# Nanobody mutations against glycine cleavage system H protein

The modelled site on glycine cleavage system H protein, from Planctomycetota, spans several strands, their neighbouring loops and a helical edge. It mixes acidic and hydrophobic side chains. All structures and mutation effects here are inferred from computation, not measured.

Target: MSPEELLYAKTHEWVLLTEEDGAKVATVGLSAFAVEALTDLVFMELPKVGTAVQPQQSICEIESVKAVSDLYSPVEGEVIAVNETLPDQLEILSSDPFGAGWVCKIKLSGEAGLGDLMDYPAYQKACEEEAH

Starting nanobody: QVQLVESGGGSVQPGGSLRLSCVVSGYTVSDLRPGWFRQVPGKGLEWVSGIGYGGSGTYYADSVKGRFTISQDNAKNTVYLQMNSLKPEDTAMYYCAAVPPPVEGGLRERYWGKGTQVTVSS

Modelled complex:
Amino acid sequence: MSPEELLYAKTHEWVLLTEEDGAKVATVGLSAFAVEALTDLVFMELPKVGTAVQPQQSICEIESVKAVSDLYSPVEGEVIAVNETLPDQLEILSSDPFGAGWVCKIKLSGEAGLGDLMDYPAYQKACEEEAH
Amino acid sequence: QVQLVESGGGSVQPGGSLRLSCVVSGYTVSDLRPGWFRQVPGKGLEWVSGIGYGGSGTYYADSVKGRFTISQDNAKNTVYLQMNSLKPEDTAMYYCAAVPPPVEGGLRERYWGKGTQVTVSS
Repeated sequence: MSPEELLYAKTHEWVLLTEEDGAKVATVGLSAFAVEALTDLVFMELPKVGTAVQPQQSICEIESVKAVSDLYSPVEGEVIAVNETLPDQLEILSSDPFGAGWVCKIKLSGEAGLGDLMDYPAYQKACEEEAH
Repeated sequence: QVQLVESGGGSVQPGGSLRLSCVVSGYTVSDLRPGWFRQVPGKGLEWVSGIGYGGSGTYYADSVKGRFTISQDNAKNTVYLQMNSLKPEDTAMYYCAAVPPPVEGGLRERYWGKGTQVTVSS
């Protein structure tokens, strides 16, 4: 998966919107920028399948030795899948953040939050400003 | 000011048990995500165990799973690590740590205790 093909939240989640079984689904993960800022990853708590979520709701946490980052839902919906291998193989978040490093899939219940997502060039500009 | 104060470390023979305590002040422990790290001289910090917010679950590193149990007592504002079947490899400085609840944006730093030494030797 190419980063240029994804959408991004201000809070550093990437989003891939697809249609699965006639429903809109958001696949969500953490961008390379977010993962690099954390460094030595030690722990991750995945959301529970069936959880209802709202935009900007913290749905899981990624911990490093130094710091903790939240993953916020970019959309409103219900968690329908989680990447159960991630807590046991956290290095995937660094090596393949936009592919095998997906975190969860959310079945959309509406369009709340979608209008706030950025394309890759806009996201890169936002990251450059934040790094200062 | 949030403070984490560990106690309960000491020396024990292999196969023995210890119970570490971490008293939290300046914050309600049930609103934090507490955990334990350890450090062996010459190595970096190793995550050992954690509790999710509101007691959503308990989590353990593979090296301690089945032997260590993390818990909290909200009435005493205290986090515990029950360590059973101790091995020489468990010898380390043990640190209580806690993650504050989510706030607007950015990275959050843990609160850390000063550590308590655990030594497992014959």

Numbering is sequential along each chain, without an antibody scheme. Each step mutates the reference, meaning the best binder so far.

## Step 1: R33→K, V99→A

R33 lies in the CDR1 loop and V99 in CDR3; the starting pose is too uncertain to assign contacts. In this model, the pair appears to improve binding and becomes the reference. K33 forms salt bridges with target E61 and E63, and both new residues touch target V68. Either mutation could be responsible.

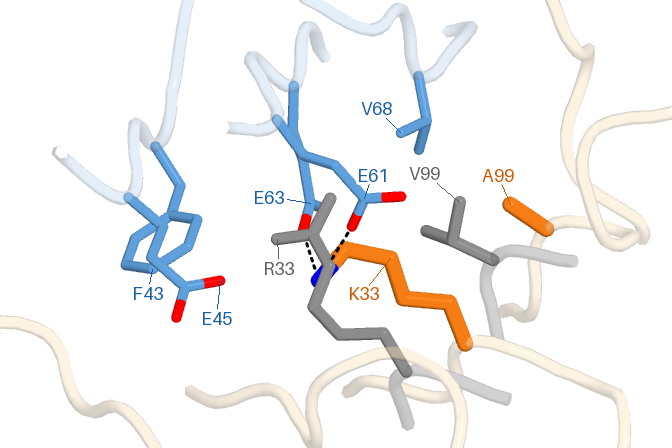
R33→K and V99→A with target F43, E45, E61, E63 and V68 (old side chains gray, new orange, target blue). In every panel, a dashed line is a polar contact in that particular model; a bond that most other predictions lack is treated as absent in the text.

## Step 2: P34→N, P100→E

Neither proline, in CDR1 and CDR3 respectively, keeps a steady target contact. This binder is predicted to bind more strongly than the reference and replaces it. E100 only grazes target V68. Binder P102 gains target V68 and S69, and E104 gains target T11, while R108 loses packing against target V68 and a salt bridge to D70. Removing prolines may let CDR3 resettle.

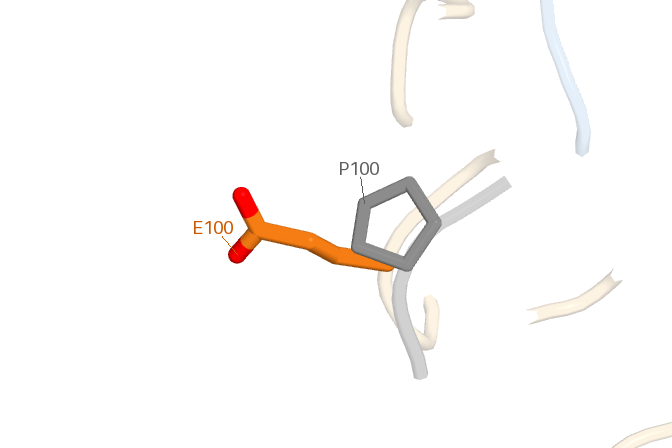
P100→E, with no target residue near enough to draw.

## Step 3: G105→S, R108→F

In CDR3, G105 skims target T11, H12, Y72 and E130, while R108 shares a backbone hydrogen bond with target V68. With these mutations, predicted binding is far looser. No reliable pose remains to show why.

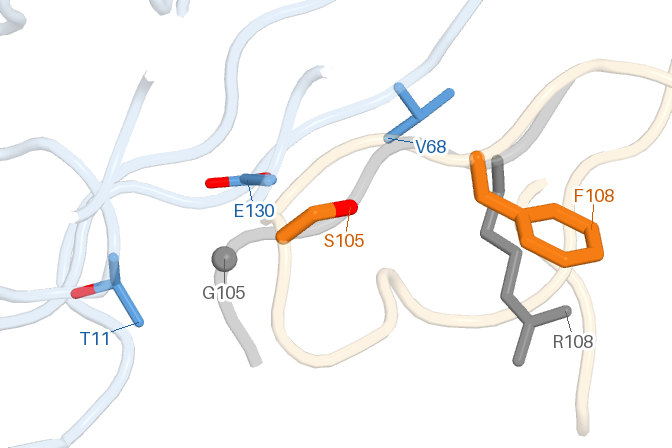
G105→S and R108→F with target T11, V68 and E130.

## Step 4: K33→R, R110→T

K33 pairs with target E61 and E63. R110, in CDR3, forms a salt bridge with target E63 and hydrogen bonds to the backbone of S64, V65 and K66. The modelled mutant looks like a large step backward, with no dependable pose. Threonine is probably too short to reproduce that network, though K33→R may contribute.

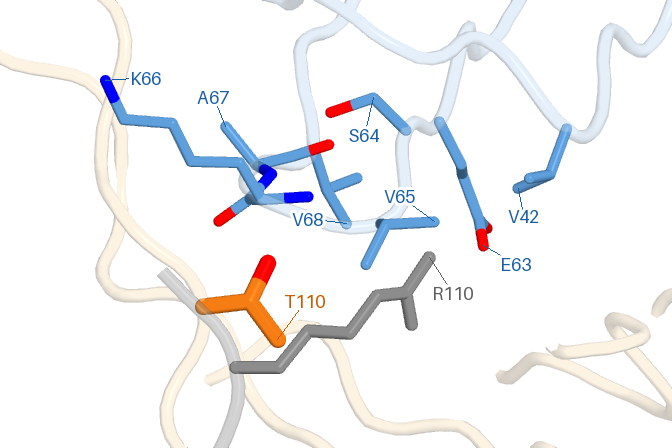
R110→T with target V42 and E63 through V68.

## Step 5: Y59→I, P102→S

Y59, in CDR2, rests against target F43 and E45; P102 covers target V68, S69 and D70. In this model, the pair leaves binding far worse. I59 retains only target F43, and S102 merely brushes target D70 and Y72. Both rings may supply packing that these replacements lack.

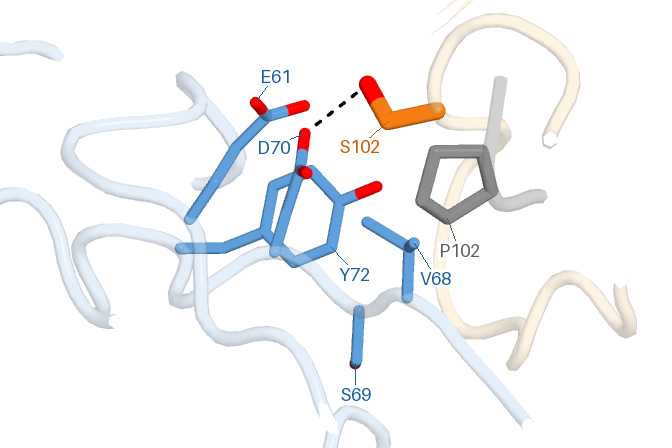
P102→S with target E61, V68, S69, D70 and Y72.

## Step 6: A99→I, R108→Y

Both old residues meet target V68, A99 by packing and R108 through its backbone. This binder is predicted to bind far more weakly than the reference and cannot be placed reliably. Isoleucine may crowd a space that suits alanine, but its effect is not isolated.

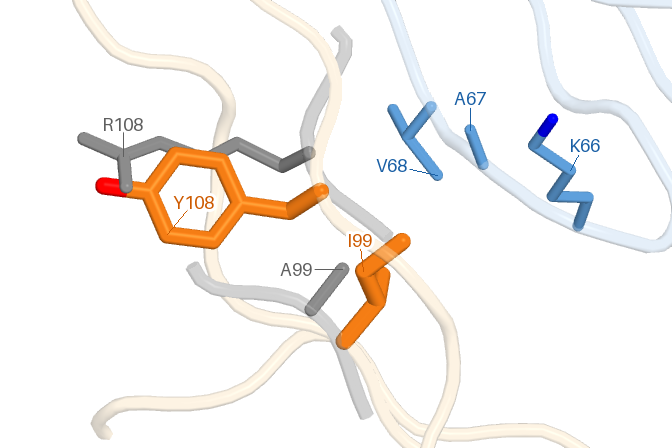
A99→I and R108→Y with target K66, A67 and V68.

## Step 7: R108→G, R110→T

These arginines hydrogen-bond along the target backbone between S64 and V68. Once both are replaced, predicted binding is much looser and the pose uncertain. Losing two positive charges beside an acidic surface is a plausible cause.

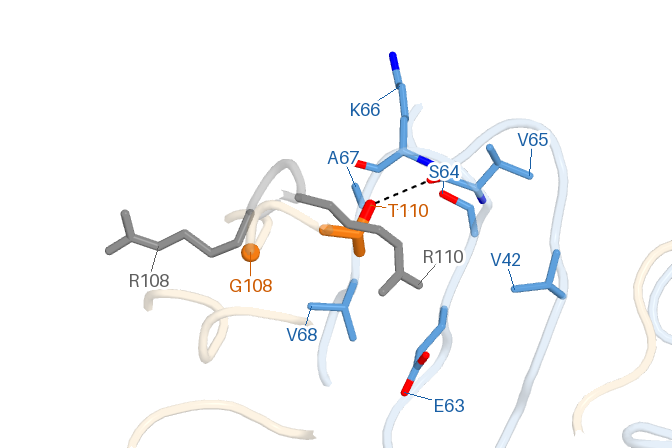
R108→G and R110→T with target V42 and E63 through V68.

## Step 8: L107→V, R110→F

L107, in CDR3, touches the target's helical A37 and L38; R110 holds target E63 and the following loop. The prediction looks like a major setback, without a settled pose. Valine may fall short of the helix, and phenylalanine lacks arginine's charge and side-chain hydrogen bonds.

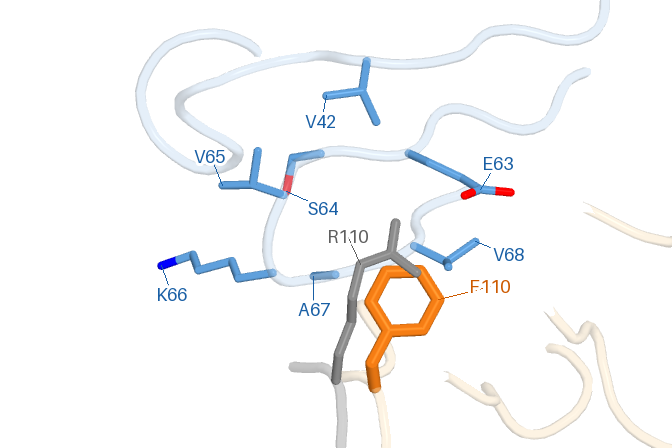
R110→F with target V42 and E63 through V68.

## Step 9: P102→F, G105→Y

P102 lies against target V68 through D70, while G105 makes only glancing contacts. In this model, the mutations appear to worsen binding. Y105 touches target T11 and hydrogen-bonds to Q56, but F102 hardly engages, and binder G106 loses its backbone hydrogen bond to target S69. The added bulk may displace CDR3.

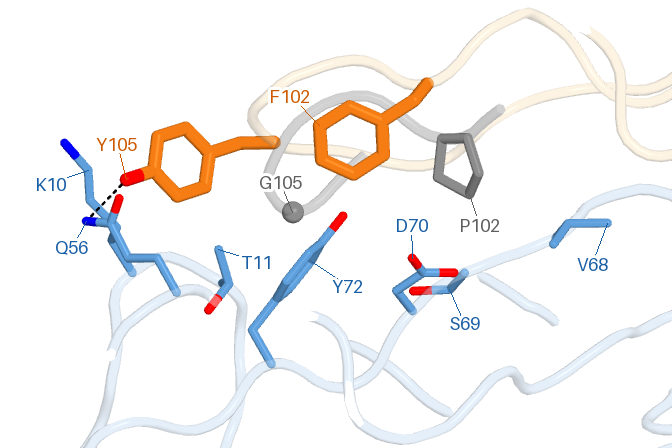
P102→F and G105→Y with target T11, Q56, S69, D70 and Y72.

## Step 10: A99→S, P102→R

A99 and P102 both contact target V68. This binder is computed to bind more weakly than the reference. S99 keeps that contact and R102 forms salt bridges with target E61 and D70, yet binder G106 again loses its bond to target S69. Proline's shaping of the loop may outweigh extra charge pairing.

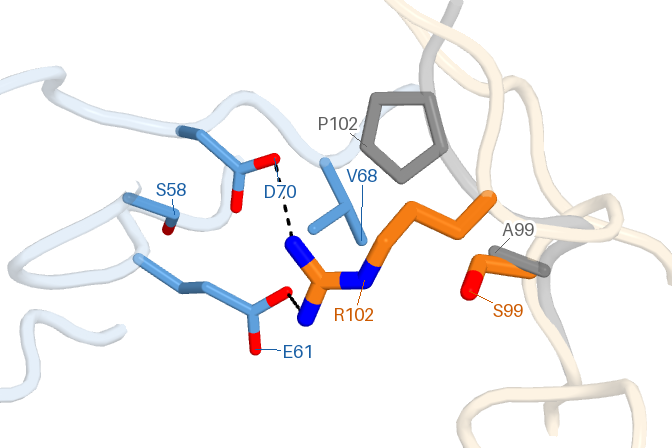
A99→S and P102→R with target S58, E61, V68 and D70, the old binder overlaid on the new pose.

## Step 11: R108→I, R110→Y

R108 bonds to the backbone of target V68, and R110 pairs with target E63. With these replacements, binding is expected to loosen greatly, and no trustworthy pose emerges. Bulk apparently cannot substitute for the arginines' charge and hydrogen bonding.

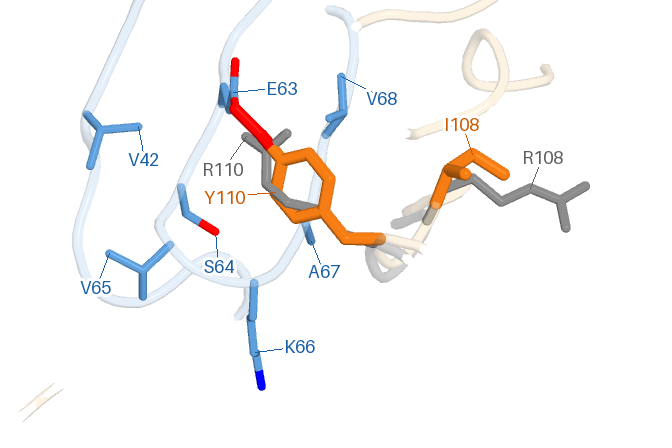
R108→I and R110→Y with target V42 and E63 through V68.

## Step 12: Y53→L, A99→L

Y53, in CDR2, lightly touches target E61 and V68; A99 sits against that valine. The modelled mutant looks much worse, and its placement is unresolved. Crowding at position 99 would fit step 6, although losing Y53 may also matter.

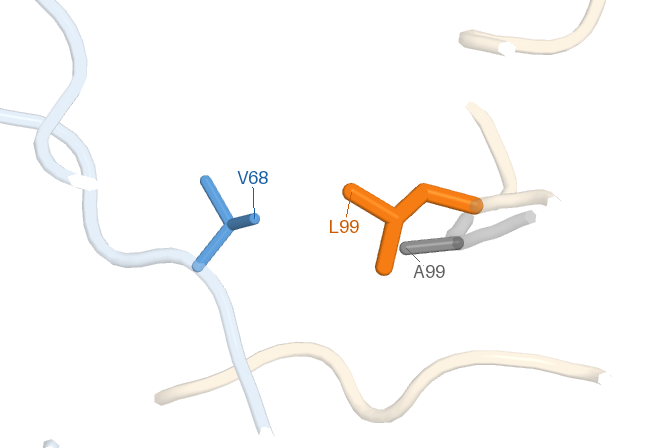
A99→L with target V68.

## Step 13: Y59→L, L107→F

Y59 contacts target F43 and E45, and L107 target A37 and L38. In this model, binding appears far worse. F107 adds target A34 and S69, but L59 loses target F43. Binder framework residues F37 and W47 also lose target V65 and V42 respectively, suggesting that the whole nanobody shifts.

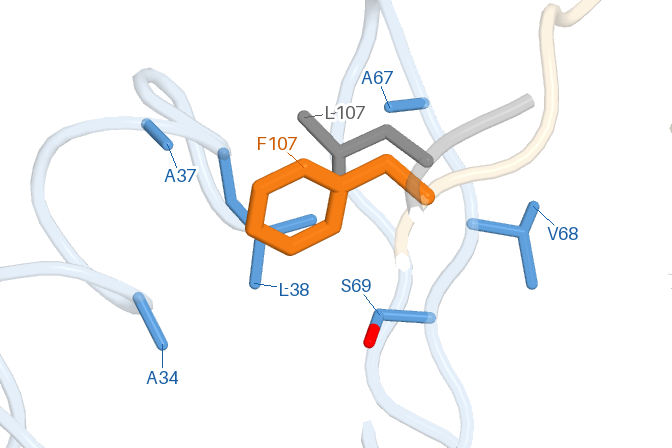
L107→F with target A34, A37, L38 and S69.

## Step 14: V103→P, E104→F

In CDR3, V103 grazes target Y72 and E104 touches target T11. This binder is predicted to bind far more strongly and becomes the reference. F104 lies against target T11, Q56 and Y72, and binder R108 regains packing against target V68. The aromatic ring probably covers this patch better than glutamate; P103, still scarcely in contact, may stiffen the loop.

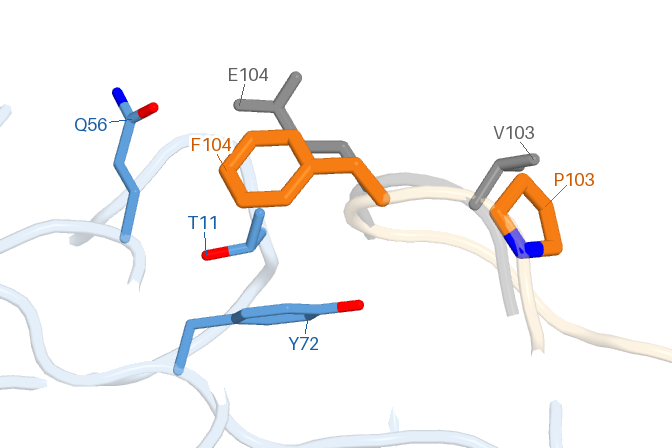
V103→P and E104→F with target T11, Q56 and Y72.

## Step 15: F104→E, R110→K

F104 covers target T11, Q56 and Y72; R110 engages target E63 through K66. Once both change, predicted binding is far looser. E104 has no lasting contact. K110 keeps the salt bridge but loses the hydrogen bond to target V65. Either loss could explain the decline.

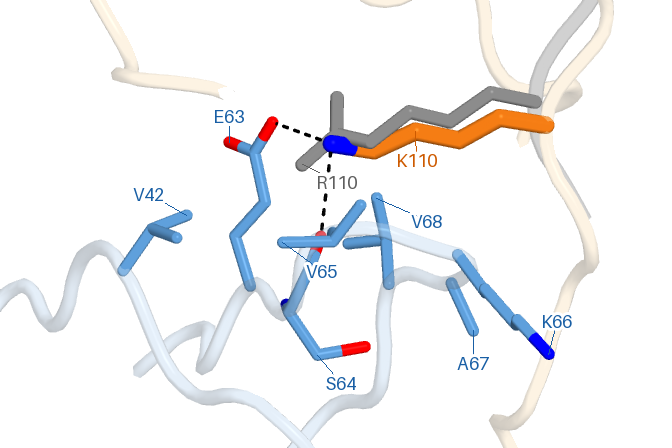
R110→K with target V42 and E63 through V68.

## Step 16: K33→R, F104→G

K33 pairs with target E61 and E63, while F104 occupies the patch around target Y72. The prediction looks like a large step backward. R33 preserves both salt bridges, whereas G104 only skims target T11 and Y72, making the missing ring the likelier cause.

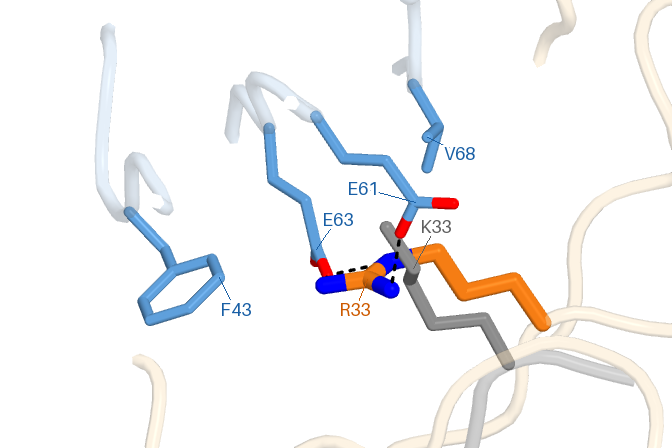
K33→R with target F43, E61, E63 and V68.

## Step 17: L107→N, R110→E

L107 leans on target A37 and L38, and R110 pairs with target E63. In this model, binding appears far worse, with no credible pose. Asparagine probably suits the hydrophobic helix contact poorly, and glutamate may repel target E63.

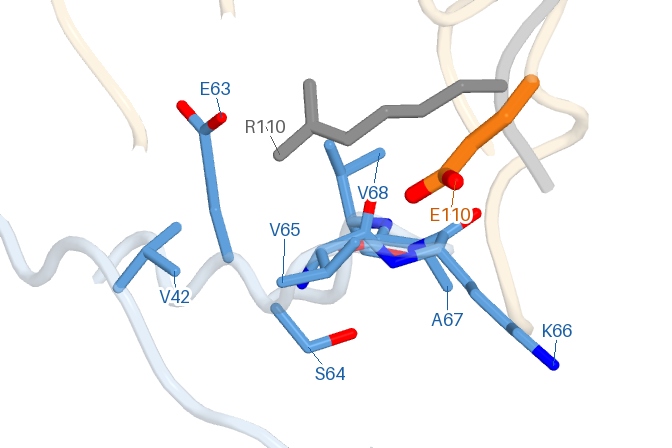
R110→E with target V42 and E63 through V68, the variant overlaid on the earlier pose.

## Step 18: F104→I, G105→P

F104 rests on target T11, Q56 and Y72; G105 brushes target T11, H12 and Y72. This binder is predicted to bind far more weakly than the reference. Neither new residue holds a contact, and binder W112 loses target V65. A branched side chain followed by proline may distort the loop.

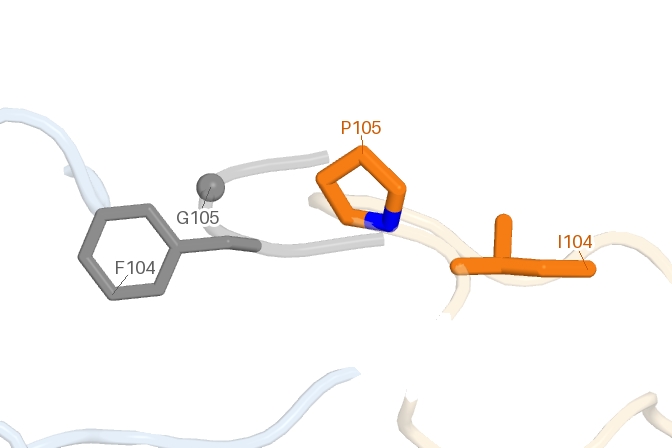
F104→I and G105→P, the old binder overlaid on the new pose, with no target residue near enough to draw.

## The resulting design and the target's preferences

The best design comes from step 14 and is predicted to bind far better than the start. It carries R33→K, P34→N, V99→A, P100→E, V103→P and E104→F.

Final nanobody: QVQLVESGGGSVQPGGSLRLSCVVSGYTVSDLKNGWFRQVPGKGLEWVSGIGYGGSGTYYADSVKGRFTISQDNAKNTVYLQMNSLKPEDTAMYYCAAAEPPPFGGLRERYWGKGTQVTVSS

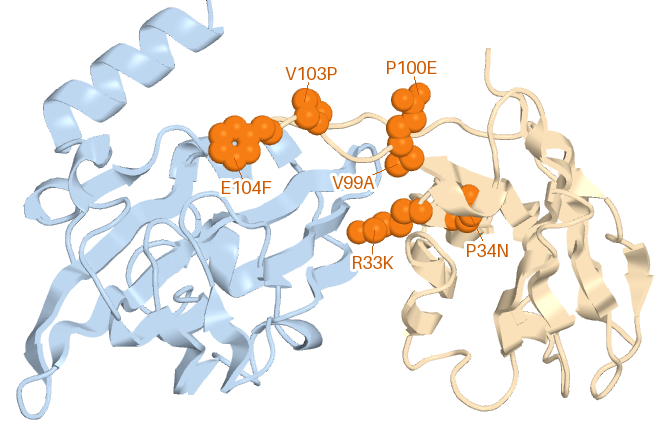
The final complex, with target pale blue, binder pale orange and side chains changed from the start as orange spheres.

The predictions favor positive charge facing target E61 and E63: lysine at binder position 33, and arginine at 110, which also hydrogen-bonds to the target loop. The backbones of binder G106 and R108 secure CDR3 to target S69 and V68.

Around this core, they favor aromatic F104 against target T11, Q56 and Y72, aromatic Y59 against target F43 and E45, and aliphatic L107 against the helix. Small A99 and rigid P102 fit beside target V68. Binder framework residues F37, L45 and W112 surround target V65, while W47 covers target V42 and F43.

The predictions disfavor bulk at 99, replacing G105 or either arginine at 108 and 110, and losing P102, Y59 or F104. Because every step pairs two mutations, these preferences at single positions remain inferences.